Client: A helix in my target, a UPF0033 domain-containing protein from Pseudoalteromonas, displays a tryptophan among lysines and greasy side chains. What suits that surface?

The target is: MSLFKTKNEEPKVIDLRGYQCPQLFVQFKWQLKSMCVGRIRFIYSDAQDISDVKRYLCGHSYHHACLNEGTFNYIEVHVTDV

The starting minibinder is: SSSSISKALAAEIKRLKAFEEAFGKAIQEGLMQLPEVKKAFKDAGLDEGKKKAEKVAEIAKKVGNKKLAREAEDLAEDYDNAIKVVNS

Modelled complex:
């Protein structure tokens, strides 16, 4: 069984809701940098300060979207090999 | 010349990144709450790693390799954040 899906349909999901800064940002960045080409979703709650996460994604020109699904939010990042 | 220097800088960046997996896993497993774990990472030379990453960024800029310079600056930030975690 491959470590990756043979199709690019499902993103990798990382739940950040258990962390506070500065560990939250460290965990986010470690997971992002460990990602191969594909999609990764970071779940966070309204109680968390993710301003550093958003700043990093914008400052490093990552394609991303912030989405809301009821009681929680996530940021989906599209990692490309460029 | 510039290509050879760039290869050496990329190799140094790879070596300096080695701490990230252990550090990220320690946070993920809740181990960073333990003072002895924080001390172990602190003693492993985070300050030195930050300084080395900053030096790599300086050299990369001088040889005009903007991609490696940005990579090295990002790595220096990783060391800085790790230092903040172990000192919190």
């Amino acid at each position: 069984m491959s470590l990756f899906k043979t199709k690019n349909e499902e993103p990798k999901v990382i739940d950040l809701r258990g962390y506070q800064c500065p560990q939250l940002f460290v965990q986010f960045k470690w997971q992002l940098k460990s990602m191969c080409v594909g999609r990764i979703r970071f779940i966070y709650s309204d109680a968390q300060d993710i301003s550093d996460v958003k700043r990093y994604l914008c400052g490093h020109s990552y394609h991303h979207a912030c989405l809301n699904e009821g009681t929680f939010n996530y940021i989906e990042v599209h990692v490309t090999d460029v | 010349s510039s290509s050879s220097i760039s290869k050496a800088l990329a190799a140094e960046i790879k070596r300096l990144k080695a701490f990230e997996e252990a550090f990220g896993k320690a946070i993920q497993e809740g181990l960073m709450q333990l003072p002895e774990v924080k001390k172990a990472f602190k003693d492993a030379g985070l300050d030195e790693g930050k300084k080395k990453a900053e030096k790599v960024a300086e050299i990369a800029k001088k040889v005009g390799n903007k991609k490696l310079a940005r990579e090295a600056e990002d790595l220096a930030e990783d060391y800085d954040n790790a230092i903040k975690v172990v000192n919190s």

Consultant: That is target Trp30, which the binder's first helix covers while its fourth faces target Phe25 and Lys29. Every structure and binding change here is computed, not measured.

Client: Is p.Ile27Ser + p.Lys84Tyr likely to gain or lose affinity?

Consultant: Likely to lose a great deal. Binder Ile27 nestles against target Tyr19, Gln23 and Val26, while binder Lys84 grazes target Pro22. The variant has no reliable placement. Small, polar serine plausibly leaves that patch uncovered, though tyrosine may contribute.

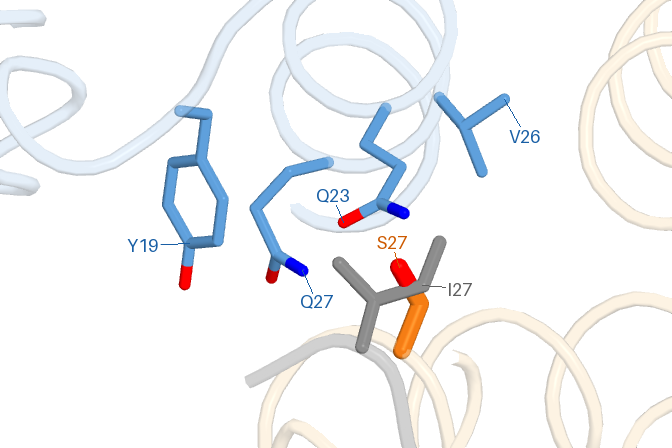
p.Ile27Ser overlaid on the earlier pose near target Tyr19, Gln23, Val26 and Gln27, with the old side chain gray, the new orange and target residues blue. Each close-up shows one of several predicted models, with close polar atoms joined by dashes; a bond that most other predictions lack is treated as absent in the text.

Client: Is p.Glu20Pro + p.Lys67Glu an improvement or a regression?

Consultant: A large predicted regression. Binder Glu20 forms a salt bridge with target Lys33, and binder Lys67 has no lasting contact. No trustworthy complex emerges afterward, so I can't blame either replacement alone.

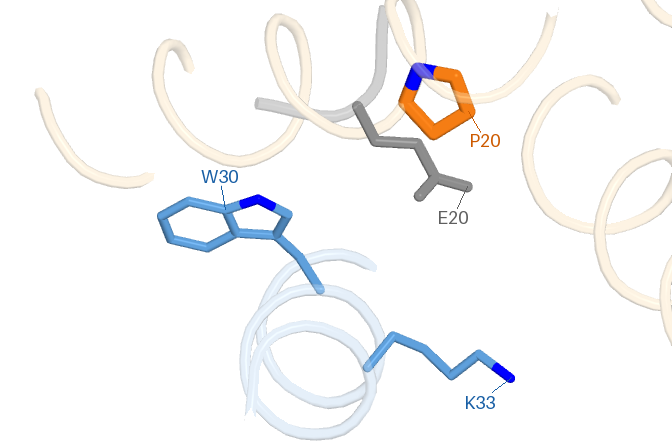
p.Glu20Pro beside target Trp30 and Lys33.

Client: Is p.Gly24Ala + p.Ala76Val an upgrade?

Consultant: Yes, a predicted upgrade, and it becomes the working design. In the first helix, Gly24 only brushes target Gln27 and Trp30; alanine makes a backbone hydrogen bond to the former and rests against the latter. Binder Glu20 and Glu21 also reach that tryptophan as binder Lys25 leaves it. The added methyl may fill a gap and steady the helix, but Val76, off the interface, could help too.

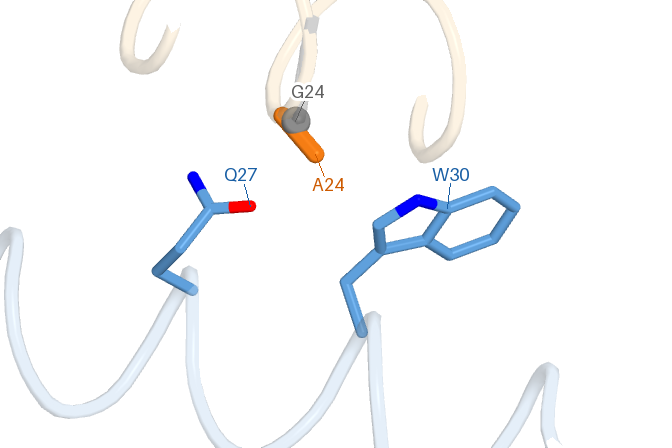
p.Gly24Ala beside target Gln27 and Trp30.

Client: p.Phe23Leu + p.Gln33Asn: keep or toss?

Consultant: Keep; modelled binding improves, and both carry forward. Leucine leans on target Val26 just as phenylalanine does, and binder loop position 33 has no stable contact either way. The contacts don't explain this gain.

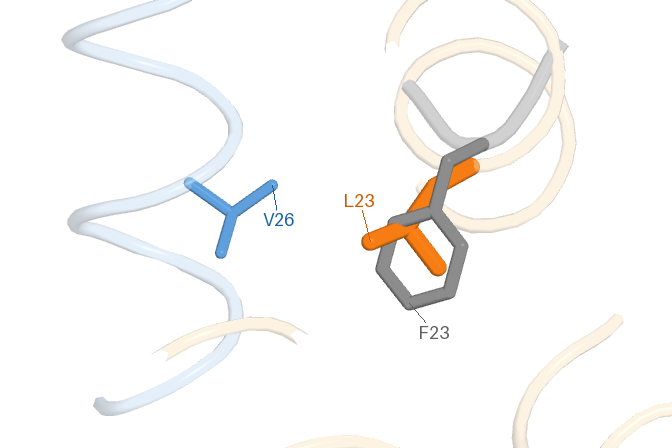
p.Phe23Leu beside target Val26.

Client: How does binding shift, if at all, with p.Glu12Leu + p.Val37Met?

Consultant: It isn't expected to shift appreciably. These positions, in the first and second helices, engage the target neither before nor after. The working design stays.

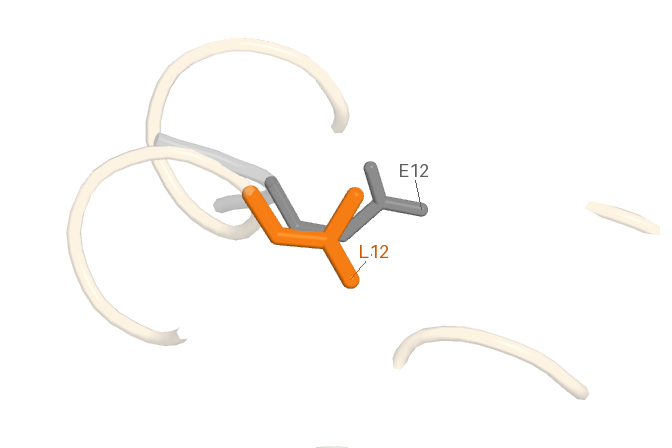
p.Glu12Leu, with no target residue near enough to draw.

Client: Would p.Asp74Leu + p.Asp78Thr gain or lose affinity?

Consultant: It is predicted to lose heavily. Both fourth-helix aspartates pair with target Lys29, and binder Asp74 also bridges to target Lys33 and hydrogen-bonds to target Tyr56. Leucine instead meets target His60, while threonine offers the target's Lys29 only a hydrogen bond. Removing negative charge opposite lysines is the probable cost.

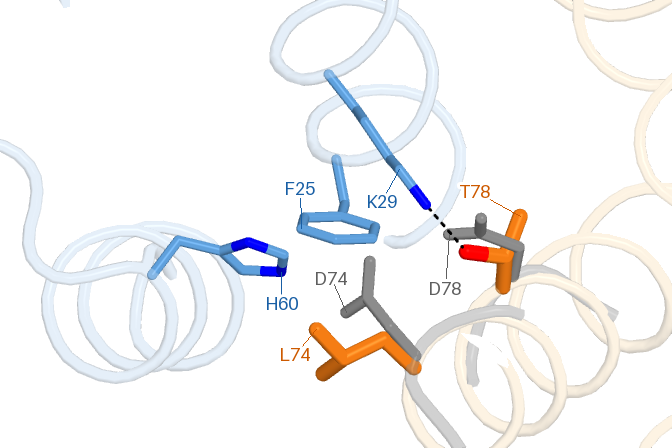
p.Asp74Leu + p.Asp78Thr near target Phe25, Lys29 and His60, with the old binder overlaid on the new pose.

Client: Improvement or regression with p.Lys17Trp + p.Leu23Trp?

Consultant: A severe computed regression. Binder Lys17 sits near the like charge of target Lys33, and binder Leu23 touches target Val26. The variant finds no convincing fit; perhaps the bulky rings outweigh any relief from repulsion.

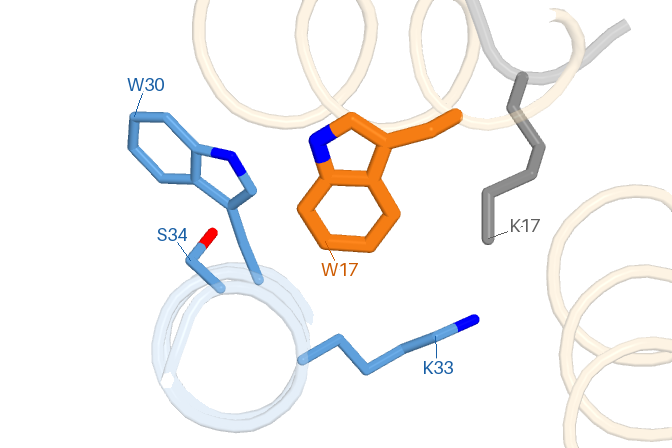
p.Lys17Trp near target Trp30, Lys33 and Ser34.

Client: Does p.Gln28Phe + p.Val85Tyr upgrade the working design?

Consultant: No, it's a steep predicted downgrade. Binder Gln28 hydrogen-bonds to target Gln27, and binder Val85 fits against target Pro22 and Gln23. Phenylalanine's side chain can't make that bond, and tyrosine may crowd its neighbors, but the new arrangement is too uncertain to tell.

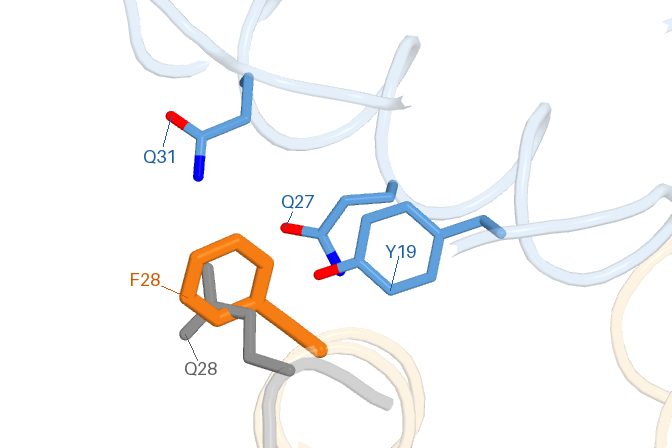
p.Gln28Phe overlaid on the earlier pose near target Tyr19, Gln27 and Gln31.

Client: Keep or toss p.Glu20Pro + p.Asn81Asp?

Consultant: Keep; predicted binding improves, making this the working design. Binder Asp81 retains asparagine's contact with target Phe25 and adds a salt bridge to target Lys29. Proline gives up glutamate's contact with target Trp30, but binder Lys25 and Gln28 settle against that ring, and binder Asn33 hydrogen-bonds to target Gln23.

Client: Yet that proline also appears in a losing step.

Consultant: With a different partner and background, so it isn't ruinous in itself. The new charge pair is an appealing explanation here, though nothing isolates it.

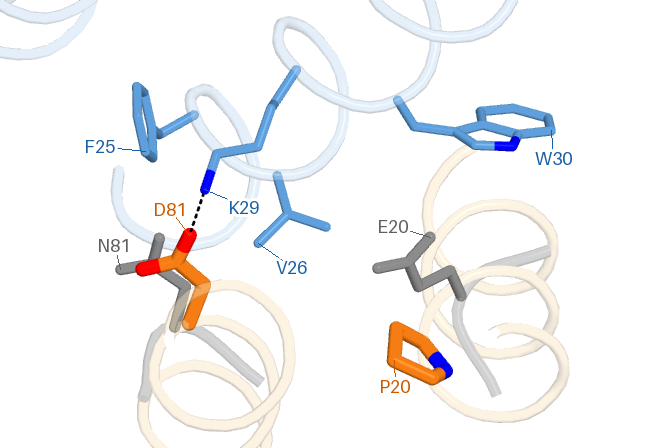
p.Glu20Pro + p.Asn81Asp with target Phe25, Val26, Lys29 and Trp30.

Client: Does binding shift with p.Ala24Phe + p.Ile27Val?

Consultant: Sharply downward, by prediction. Phenylalanine touches target Val26 and Trp30 but lacks alanine's backbone bond to target Gln27. Valine keeps isoleucine's partners with a smaller side chain. I suspect the ring props the helices apart, or valine fills its patch less snugly.

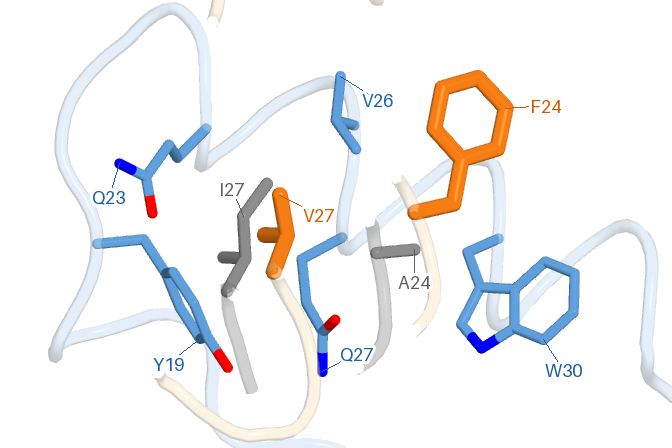
p.Ala24Phe + p.Ile27Val with target Tyr19, Gln23, Val26, Gln27 and Trp30.

Client: Assess p.Ile27Val + p.Asp78Gln: affinity gained or lost?

Consultant: Likely lost, by a wide margin. Valine holds target Tyr19 and Gln23 but misses Val26. Binder Asp78 bridges target Lys29 and Lys33, which neutral glutamine only skims. Thinner packing and lost charge may both matter, despite a new bridge from binder Glu77 to target Lys29.

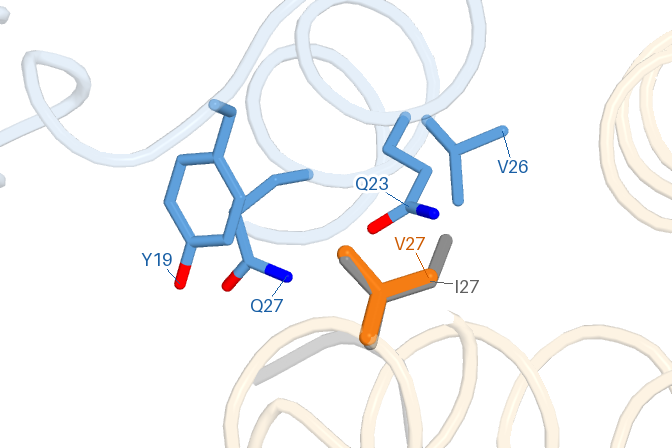
p.Ile27Val with target Tyr19, Gln23, Val26 and Gln27.

Client: Is p.Glu21Ile + p.Leu23Tyr an improvement or a regression?

Consultant: A major regression in modelled binding. Binder Glu21 and Leu23 only graze target Trp30 and Val26, respectively, and the variant can't be placed reliably. Those faint contacts explain little; tyrosine's buried hydroxyl or extra bulk is only a guess.

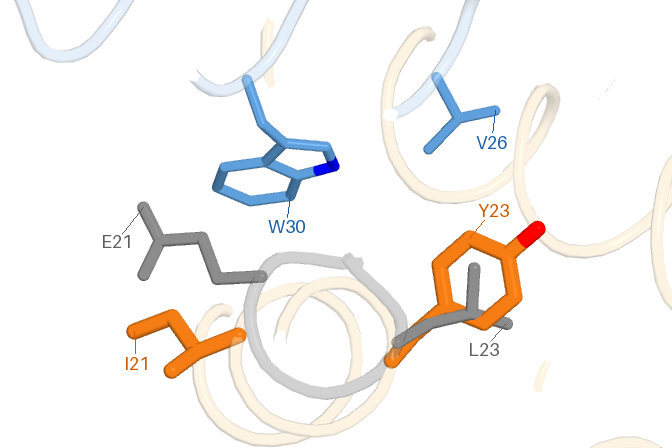
p.Glu21Ile + p.Leu23Tyr near target Val26 and Trp30.

Client: Would p.Ile27Leu + p.Gln28Leu be an upgrade?

Consultant: No, a large downgrade is expected. Binder Leu27 trades target Tyr19 for Gln27, binder Leu28 loses glutamine's hold on target Trp30, and the loop's hydrogen bond to target Gln23 disappears. Leucine is about as greasy as isoleucine but branches differently, so shape may count.

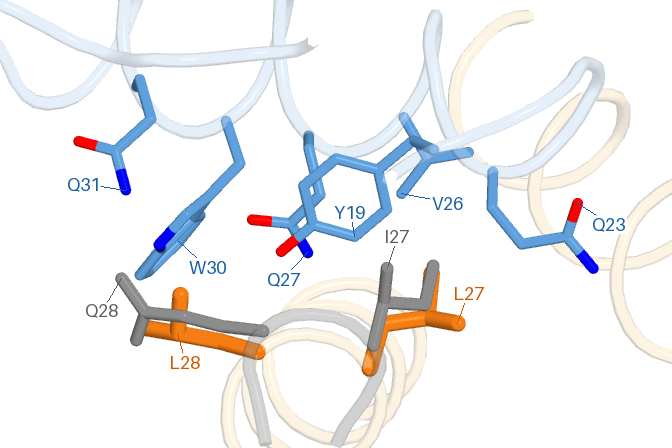
p.Ile27Leu + p.Gln28Leu with target Tyr19, Gln23, Val26, Gln27, Trp30 and Gln31.

Client: p.Ile27Ser + p.Met32Arg: keep or toss?

Consultant: Toss; computed binding worsens greatly. Serine again removes the hydrocarbon covering target Tyr19, Gln23 and Val26, while arginine charges a loop position that scarcely reaches target Gln23. No dependable pose results, as with the other serine variant, which makes serine the likelier cause.

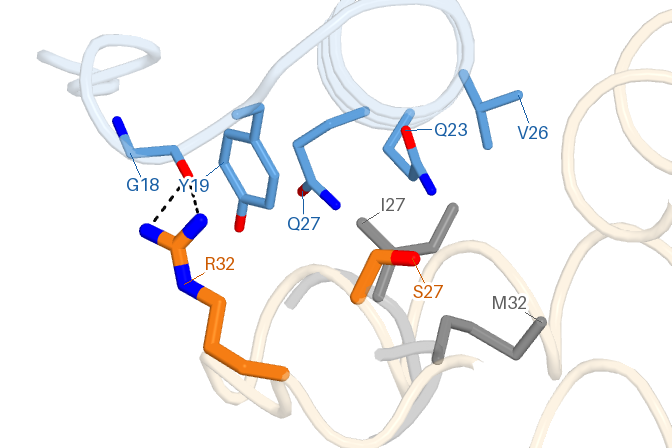
p.Ile27Ser + p.Met32Arg with target Gly18, Tyr19, Gln23, Val26 and Gln27.

Client: Can you tell me how binding shifts with p.Ile27Met + p.Asp78Gln?

Consultant: Downward, in the prediction. Methionine keeps target Gln23 but swaps target Tyr19 and Val26 for Gln27 and Trp30. Glutamine also lies against that tryptophan, giving up aspartate's salt bridges, and binder Asp81 leaves target Phe25. The new packing apparently doesn't repay those losses.

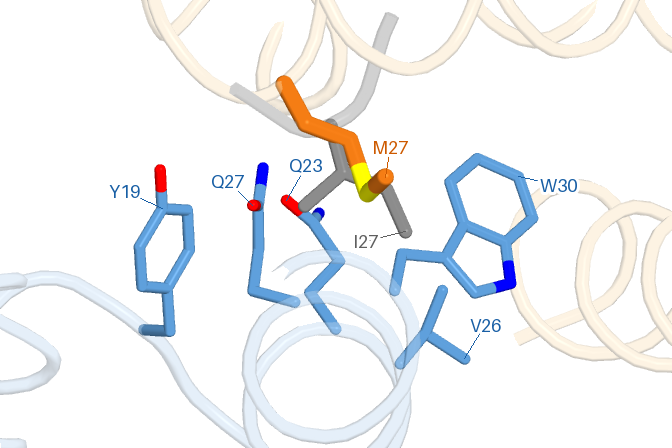
p.Ile27Met with target Tyr19, Gln23, Val26, Gln27 and Trp30.

Client: Is p.Glu21Phe + p.Gln28Val likely to gain or lose affinity?

Consultant: Likely to lose a lot. Phenylalanine rests on target Trp30, which glutamate merely brushes, but binder positions 25 and 28 both leave that ring, with valine only skimming target Tyr19 and Gln27. Binder Asn33 loses its hydrogen bond too. An aromatic contact seems a poor substitute for that network.

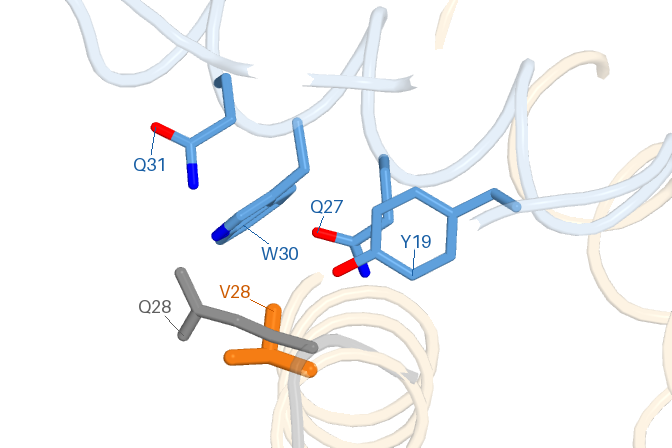
p.Gln28Val with target Tyr19, Gln27, Trp30 and Gln31.

Client: Which design comes out best?

Consultant: The one carrying p.Glu20Pro + p.Phe23Leu + p.Gly24Ala + p.Gln33Asn + p.Ala76Val + p.Asn81Asp. It is predicted to bind far better than the start, with a confidently modelled interface.

Its sequence is: SSSSISKALAAEIKRLKAFPEALAKAIQEGLMNLPEVKKAFKDAGLDEGKKKAEKVAEIAKKVGNKKLAREAEDLVEDYDDAIKVVNS

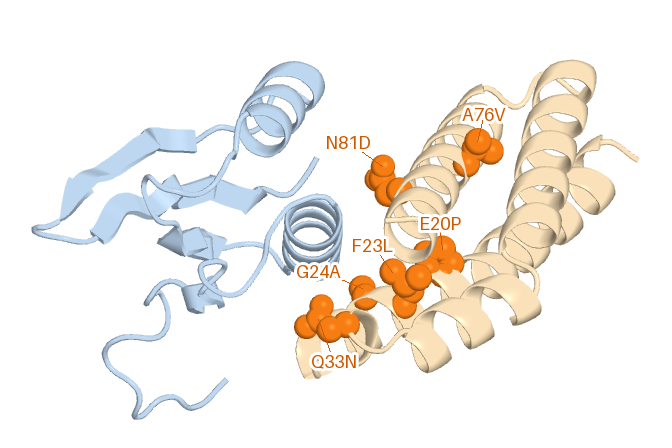
The final complex, with the target pale blue, the binder pale orange and side chains differing from the start as orange spheres.

Client: So what does this target want?

Consultant: On the binder's first helix, the predictions favor small Ala24 against target Gln27 and Trp30, with the long side chains of binder Lys25 and Gln28 lying on that tryptophan. Binder Ile27 covers target Tyr19, Gln23 and Val26, and Asn33 in the binder's loop offers target Gln23 a hydrogen bond.

On the fourth helix, they favor acids opposite the lysines: binder Asp78 for target Lys29 and Lys33, and binder Asp81 for target Lys29, beside target Phe25. Compact binder Val85 meets target Pro22, Gln23 and Val26, with binder Lys84 and Ser88 also against that proline.

They disfavor neutralizing binder Asp78, exchanging binder Ile27 even for close relatives, making binder position 28 hydrophobic, or putting aromatic rings at binder positions 23, 24 and 85. Because every step pairs replacements, each single-position preference remains an inference.